# Substitutions in a minibinder against an ArpU-family phage transcriptional regulator

Target, an ArpU-family phage transcriptional regulator from Bacillota: MQTDLNLDIDCLKTARKVTEFLEKKLDRYLALSGKQRFDLKSPGMDGMPKAPSHGNGSESRMLNIWLAEEVVDCVGCAMRNMTKESQRILLSRYSDQMLTYNIARELSISSSTYSRKQEKALCEFADRFEFQLVKHGIHTEIEDLHVYPDEE

Starting minibinder, 93 residues: SRNKTPEQEAEDQEEFFEVLMKFARRLGELHGPEFGPFMDDVKEIVEKAHARGRLDREELIREMVEAAKKYPPKLDKLLKRAIYRMDRLIIAV

This is the structural model for those sequences.
């Protein structure tokens, strides 16, 4: 192993992966789990893993539902455990589904400033989400959203 | 959230070490016998940091990079990825 690792992630590309996840892939998990975007704000039983459903031998759909429930819980926990500004931005955008210009207006910042803060929040989410996935024991089932140097 | 009691701080630290150990264990189990010993080294590094009572990012990363030097170059990609992911977990703490 070489000693000169570049530990910086590609925040722009990471933010793009997180955006695709939150805008598109999350909808499937919400649908399977019977949850709505507003449920991401609900206080959970933080760090309380759920057991998979017991099955009758043809229960792959129930296992998918269990995984979706865990993913939605991880998303909510990750958003609630972010820095305050980042939490406000991501919950406004992805739980309350506010238009970005309305969020920027509420924060009294320019659209360019909002864009930079949202990018930072999306990169922060990748860290908080991976932590929750590991805590819930599903990090091998769900794609890591980081883009690392030299490997992507 | 920033004004933690000593008891809350201790609980958070235990949770973070448990998460780091869980990551190392699961990754070691998934990648087979050539890679597993590196994750055993990582577990030992995390356990020693736990005994010291602190998470020092630079120290942990340095120790993992040093441990990785024992392994053949064909594993370099896997070793780097594991270290990158550990680093992001430590940052999340």
């Amino acid at each position: 192993m070489q000693t000169d690792l570049n530990l910086d992630i590609d925040c722009l590309k990471t933010a793009r992966k997180v955006t695709e996840f939150l805008e598109k892939k999350l909808d499937r998990y919400l649908a399977l789990s019977g949850k709505q975007r507003f449920d991401l704000k609900s206080p959970g039983m933080d760090g309380m893993p759920k057991a998979p459903s017991h099955g009758n031998g043809s229960e792959s759909r129930m296992l998918n539902i269990w995984l979706a429930e865990e993913v939605v819980d991880c998303v909510g926990c990750a958003m609630r455990n972010m820095t305050k500004e980042s939490q406000r931005i991501l919950l406004s955008r992805y739980s309350d589904q506010m238009l970005t210009y309305n969020i920027a207006r509420e924060l009294s910042i320019s659209s360019s400033t909002y864009s930079r803060k949202q990018e930072k929040a999306l990169c922060e989410f990748a860290d908080r989400f991976e932590f929750q996935l590991v805590k819930h024991g599903i990090h091998t089932e769900i794609e890591d959203l980081h883009v690392y140097p030299d490997e992507e | 959230s920033r004004n933690k009691t000593p008891e809350q701080e201790a609980e958070d630290q235990e949770e973070f070490f448990e998460v780091l150990m869980k990551f190392a264990r699961r990754l070691g189990e998934l990648h087979g016998p050539e890679f597993g010993p590196f994750m055993d080294d990582v577990k030992e590094i995390v356990e020693k940091a736990h005994a010291r009572g602190r998470l020092d990012r630079e120290e942990l990363i340095r120790e993992m990079v040093e441990a990785a030097k024992k392994y053949p170059p064909k594993l370099d990609k896997l070793l780097k990825r594991a270290i990158y992911r550990m680093d992001r977990l430590i940052i999340a703490v």

The site on the target combines a helical surface, where hydrophobic F131 and V134 lie among D127, E130, K135, H139 and T140, with loops near both ends of the chain. Binder helix 1 follows the target from F131 to T140, and helix 3 meets its N-terminal loop. Helix 4 touches that loop, the helical surface and the target's acidic C-terminal stretch. All structures and binding effects here are computed predictions, not experimental measurements.

Variant 1. Problem: True or false: compared with the starting design, K22F/K69M changes binding very little. Solution: False; predicted binding deteriorates sharply. In the starting binder, K22 on helix 1 rests against target V134 and hydrogen-bonds to the backbone of target K135, while K69 on helix 3 only grazes target M1 and T3. The variant cannot be placed reliably on the target, so its contacts are unknown and neither substitution can be singled out. Both are dropped.

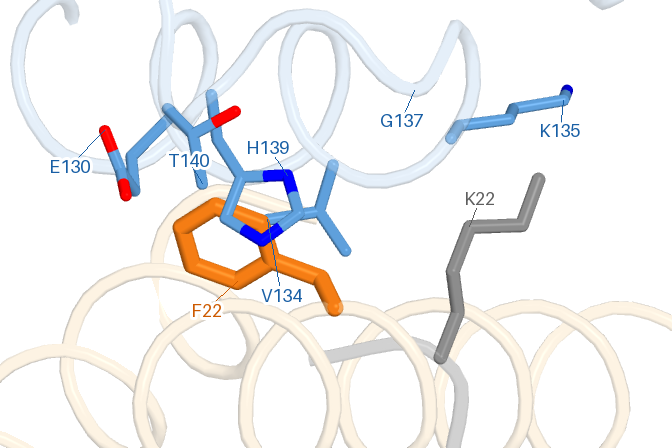
K22F laid onto the earlier design's pose, with the old side chain gray, the new one orange, and target residues including V134, K135 and G137 blue. These views use one predicted model apiece and draw its polar contacts as dashes; the text goes by what most predictions agree on, which may be fewer bonds.

Variant 2. Problem: What is the impact of L30D/R81K on binding strength? Solution: Predicted strength increases, and this becomes the best design so far. On binder helix 1, D30 keeps the leucine's contact with target T140 and adds a hydrogen bond to it. On helix 4, K81 does what arginine does, lying against target Y148 and pairing with target E151. A polar partner for the threonine plausibly helps, although the two substitutions are not tested apart.

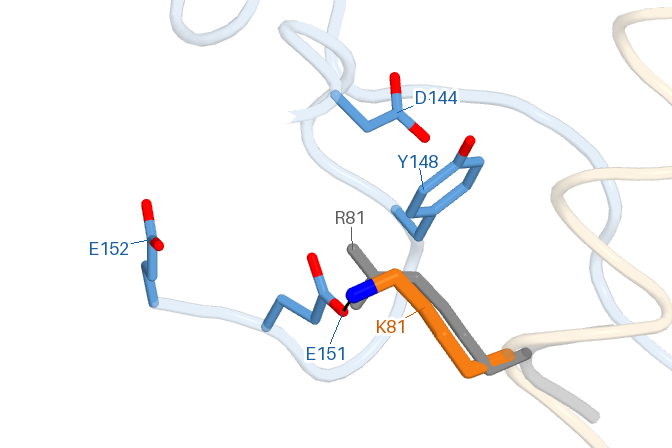
R81K with target D144, Y148, E151 and E152.

Variant 3. Problem: A quick check on D87V: gain, loss or wash? Solution: A large predicted loss, so the binder keeps D87. Aspartate and valine both touch target L7 from helix 4, and that local contact does not explain the result. Elsewhere, a few packing contacts appear, but binder R26 loses its salt bridge to target E141, binder D30 its hydrogen bond to target T140, and binder V65 its contact with target L5. The binder may be seated differently as a whole.

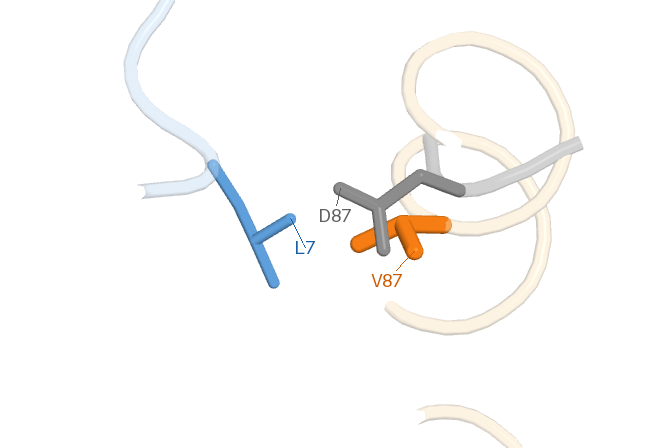
D87V with target L7.

Variant 4. Problem: Is the E15K/R26K variant a stronger or weaker binder than the best design so far? Solution: Neither; it is predicted to be about on par and is not kept. On binder helix 1, K15 gives up the glutamate's contact with target F131 and salt bridge to target K135. Binder K26 still lies against target H139 and T140, but lacks the arginine's polar links to target G137, T140 and E141. These interactions seem dispensable, perhaps because water competes well for the same groups.

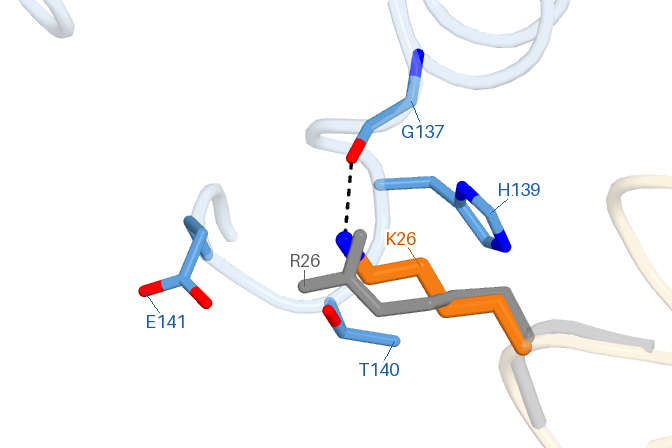
R26K with target G137, H139, T140 and E141.

Variant 5. Problem: Suppose A68G is swapped in. Would that be an upgrade? Solution: No, predicted binding is more of a wash, and alanine stays. Removing the methyl group from binder helix 3 leaves only a glancing contact with target M1, while binder L79 comes to touch that methionine. One small hydrophobic contact may be standing in for another.

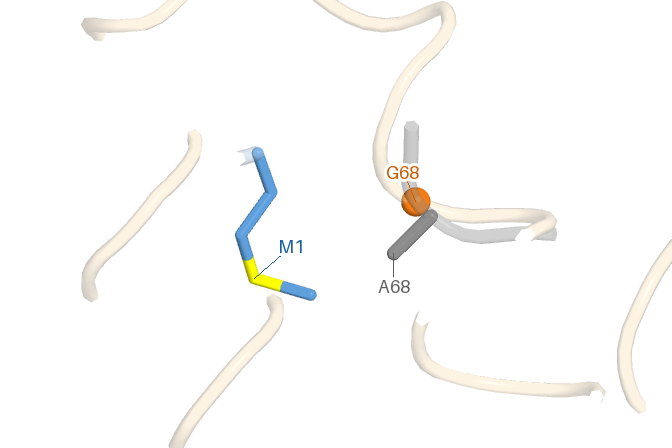
A68G with target M1.

Variant 6. Problem: How does K22E/R57F compare with the best design so far? Solution: It is predicted to underperform by a wide margin and is set aside. Binder E22 still touches target V134 but loses both the packing and the backbone hydrogen bond with target K135. Unlike lysine, glutamate cannot donate a hydrogen bond to a backbone carbonyl, which may contribute. On helix 3, however, R57 only brushes target L7 and F57 finds no lasting partner, so a cost within the binder itself is also possible.

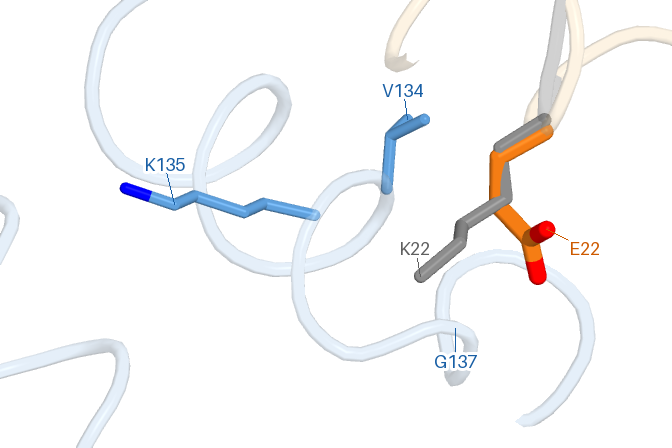
K22E with target V134, K135 and G137.

Variant 7. Problem: True or false: compared with the best design so far, V19L/R57K changes binding very little. Solution: False; modelled binding deteriorates, and the pair is dropped. On binder helix 1, leucine meets the same target residues as valine: F131, V134 and K135. Some contacts form elsewhere, but binder E15, K22 and R26 all lose packing, suggesting that the longer side chain nudges the helix. Binder K57 also loses the arginine's faint contact with target L7, so the cause remains open.

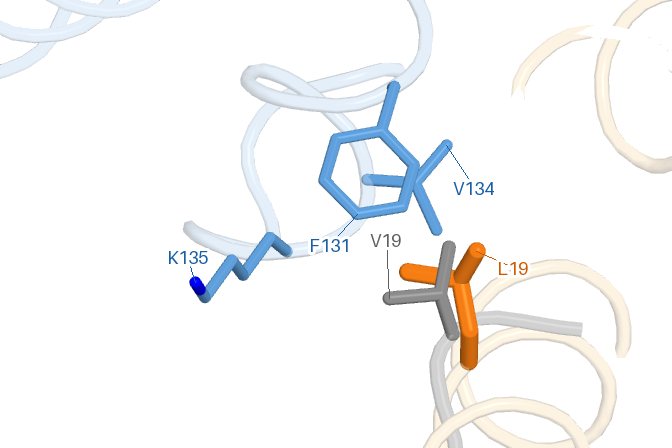
V19L with target F131, V134 and K135.

Variant 8. Problem: What does L27E do to binding strength? Solution: Predicted strength increases, and L27E joins L30D/R81K in the best design so far. The leucine on binder helix 1 scarcely reaches target H139 and T140, whereas glutamate hydrogen-bonds to H139. A carboxylate is a good acceptor for a histidine ring, which probably explains the benefit of this lone substitution. It comes even though binder D30 loses its hydrogen bond to target T140.

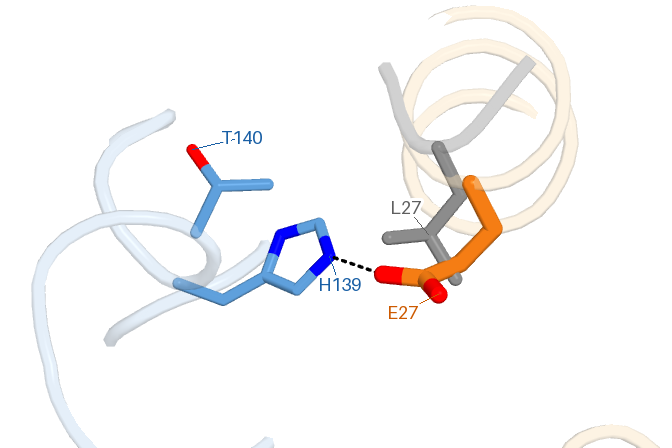
L27E with target H139 and T140.

Variant 9. Problem: Is R85E/R88P a gain, a loss or a wash? Solution: A large predicted loss, and neither substitution is kept. Before the change, binder R85 forms salt bridges with target E130 and D144, while binder R88 pairs with target D127 and lies against target I9 and H146. No dependable bound arrangement emerges for the variant. Glutamate would be expected to repel this acidic patch and proline to disrupt helix 4, and either could account for the result.

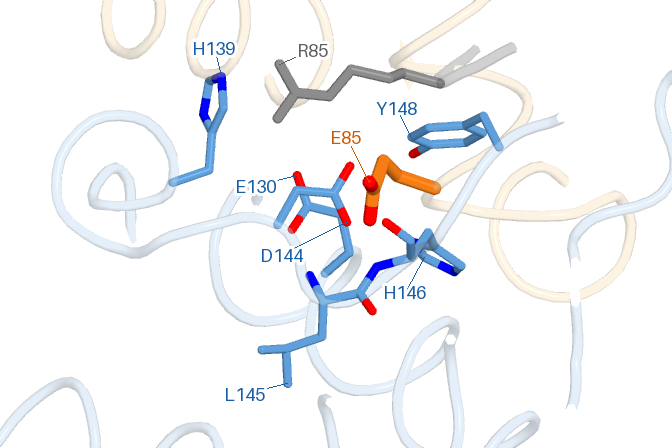
R85E laid onto the earlier design's pose, with target residues including E130, D144 and Y148.

Variant 10. Problem: Is the F16L/Y84R variant stronger or weaker than the best design so far? Solution: Stronger in the prediction, and both substitutions are carried forward. Binder Y84, on helix 4, lies against target L7, Y148 and P149 and hydrogen-bonds to target D150. Arginine instead forms salt bridges with target D150 and E151, touches target L5 and Y148, and hydrogen-bonds to the backbone of target N6. A long, positive side chain seems suited to spanning these loops. Yet binder L16 also draws back from target F131, and binder A68 and Y71 gain backbone hydrogen bonds with target M1, so arginine cannot take sole credit.

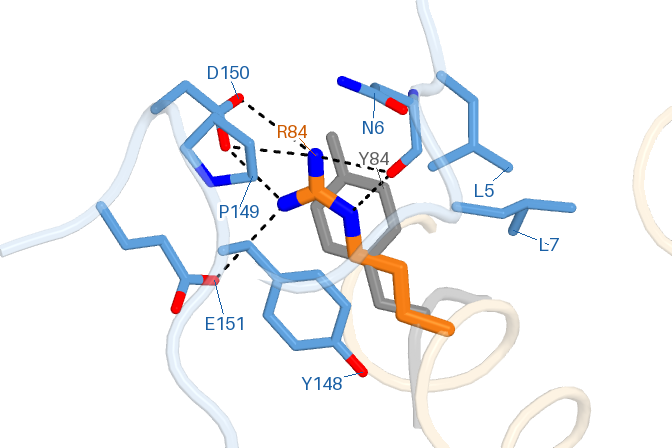
Y84R with target residues including L5, N6, Y148, D150 and E151.

Variant 11. Problem: Suppose the binder takes K22Y/R26V. Is that an upgrade? Solution: No, it is a predicted wash and is not adopted. Binder Y22 leans on target G137, giving up the lysine's contacts with target V134 and K135. Binder V26 still touches target H139 but cannot make the arginine's hydrogen bonds. Position 22 can therefore hold an aromatic ring in this setting, and loss of the lysine's hydrogen bond seems insufficient to explain variants 1 and 6.

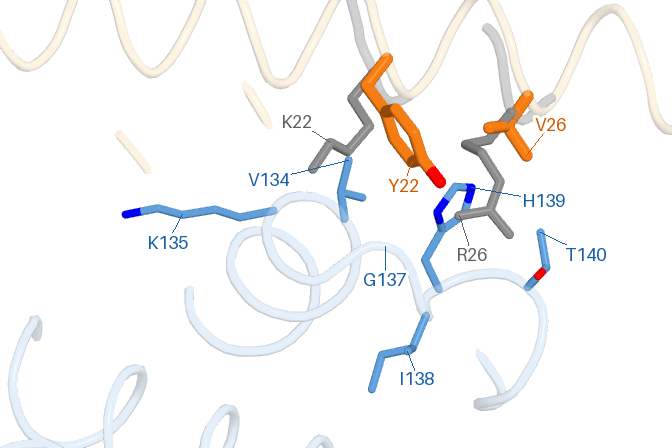
K22Y/R26V with target residues including V134, K135, G137, H139 and T140.

Variant 12. Problem: How does R85M/D87L measure up against the best design so far? Solution: It is predicted to roughly match it, so the design is unchanged. Neutral M85 on the binder forfeits the salt bridges to target E130 and D144, and binder R84 loses its bridge to target E151. Binder L87 touches target L7, as aspartate does. Since leucine is tolerated in this pair, hydrophobicity alone is unlikely to explain D87V; valine's branching close to the helix backbone may matter.

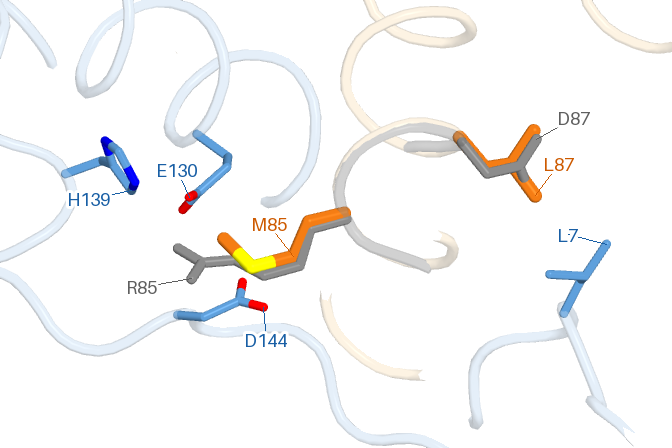
R85M/D87L with target L7, E130, H139 and D144.

Variant 13. Problem: True or false: E15Y/D76T leaves binding close to that of the best design so far. Solution: False; computed binding deteriorates, and the pair is dropped. Binder Y15 loses the salt bridge to target K135 and only skims target F131. On helix 4, D76 touches target M1 and hydrogen-bonds to the backbone of target Q2, while T76 holds neither. Binder A68 also loses its backbone bond to target M1. Because variant 4 tolerates losing the contacts at position 15, suspicion falls on D76T, though it is not isolated.

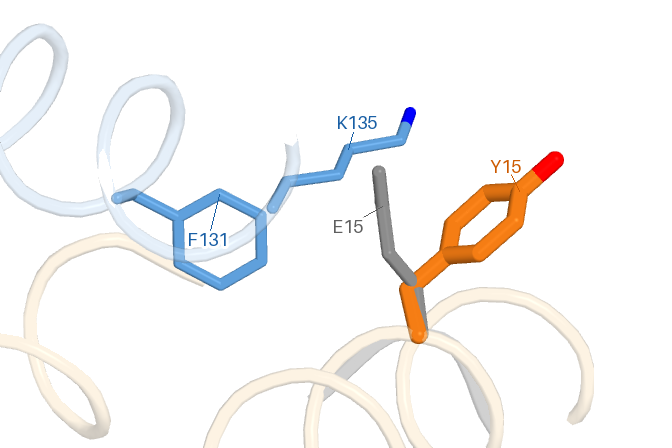
E15Y with target F131 and K135.

Variant 14. Problem: What is the impact of E15D on binding strength? Solution: Predicted strength is essentially unaffected, and the binder keeps E15. The shorter aspartate preserves the salt bridge to target K135 but no longer reaches target F131. That packing contact appears to contribute little.

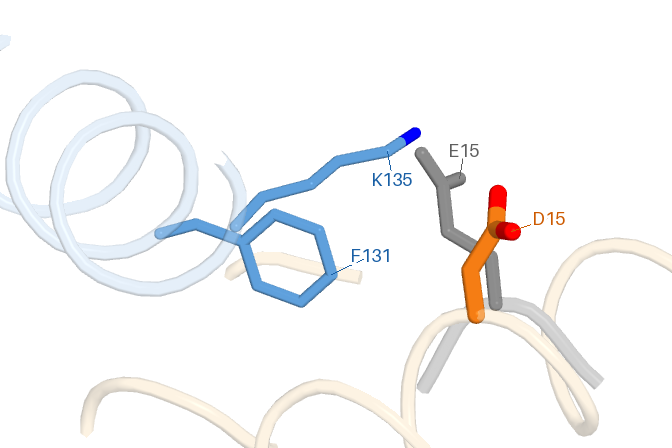
E15D with target F131 and K135.

Variant 15. Problem: A quick check on R85H: gain, loss or wash? Solution: A predicted wash, so arginine stays. Histidine touches and hydrogen-bonds to target E130, replacing the salt bridges to target E130 and D144. Together with the methionine in variant 12, this suggests that binder position 85 does not require a positive charge, even facing an acidic patch.

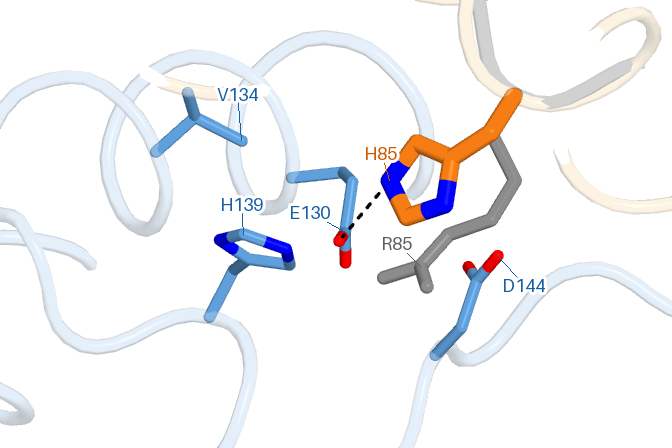
R85H with target E130, V134, H139 and D144.

Variant 16. Problem: Is V65I/R84Y stronger or weaker than the best design so far? Solution: Neither; predicted binding is about level, and the pair is not kept. On binder helix 3, I65 touches target T3 and L5 in place of M1. Binder Y84 trades the arginine's polar bonds for a position against target L5, L7, Y148 and P149, while binder K80 takes over the salt bridge to target D150. The backbone bonds to target M1 disappear. The new contacts may compensate, or F16L may supply more of variant 10's gain than its contacts suggest.

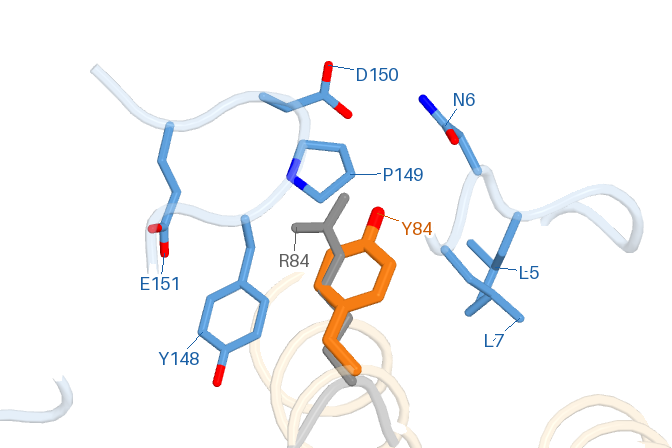
R84Y with target residues including L5, L7, Y148, P149 and D150.

The best design overall is variant 10, which carries F16L/L27E/L30D/R81K/Y84R and is predicted to bind far better than the start.

Its sequence: SRNKTPEQEAEDQEELFEVLMKFARREGEDHGPEFGPFMDDVKEIVEKAHARGRLDREELIREMVEAAKKYPPKLDKLLKKAIRRMDRLIIAV

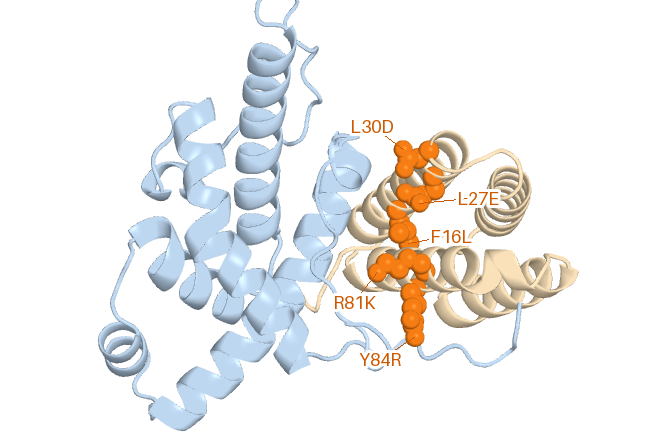
The whole final complex, with the target pale blue, the binder pale orange and side chains that differ from the start as orange spheres.

What does this target want from a binder? The predictions favor a hydrophobic center, with binder V19, F23, L89 and A92 covering target F131 and V134, though only V19 is varied here. Beside target H139 and T140, they favor hydrogen-bonding side chains over leucine. Binder E27 has the clearest support, while D30 is supported only together with K81.

Along the loops, the favored binder holds target M1 and L5 with residues including A68, D76, L79, K80 and I83, and faces the target's acidic residues with K81, R84, R85 and R88. Not every salt bridge appears necessary: position 85 accepts histidine, and position 84 accepts tyrosine alongside I65. Positions 15 and 26 also allow some latitude.

The predictions weigh heavily against D87V and the pairs K22F/K69M, K22E/R57F and R85E/R88P, and less heavily against V19L/R57K and E15Y/D76T. Within each pair, the share of the blame remains uncertain.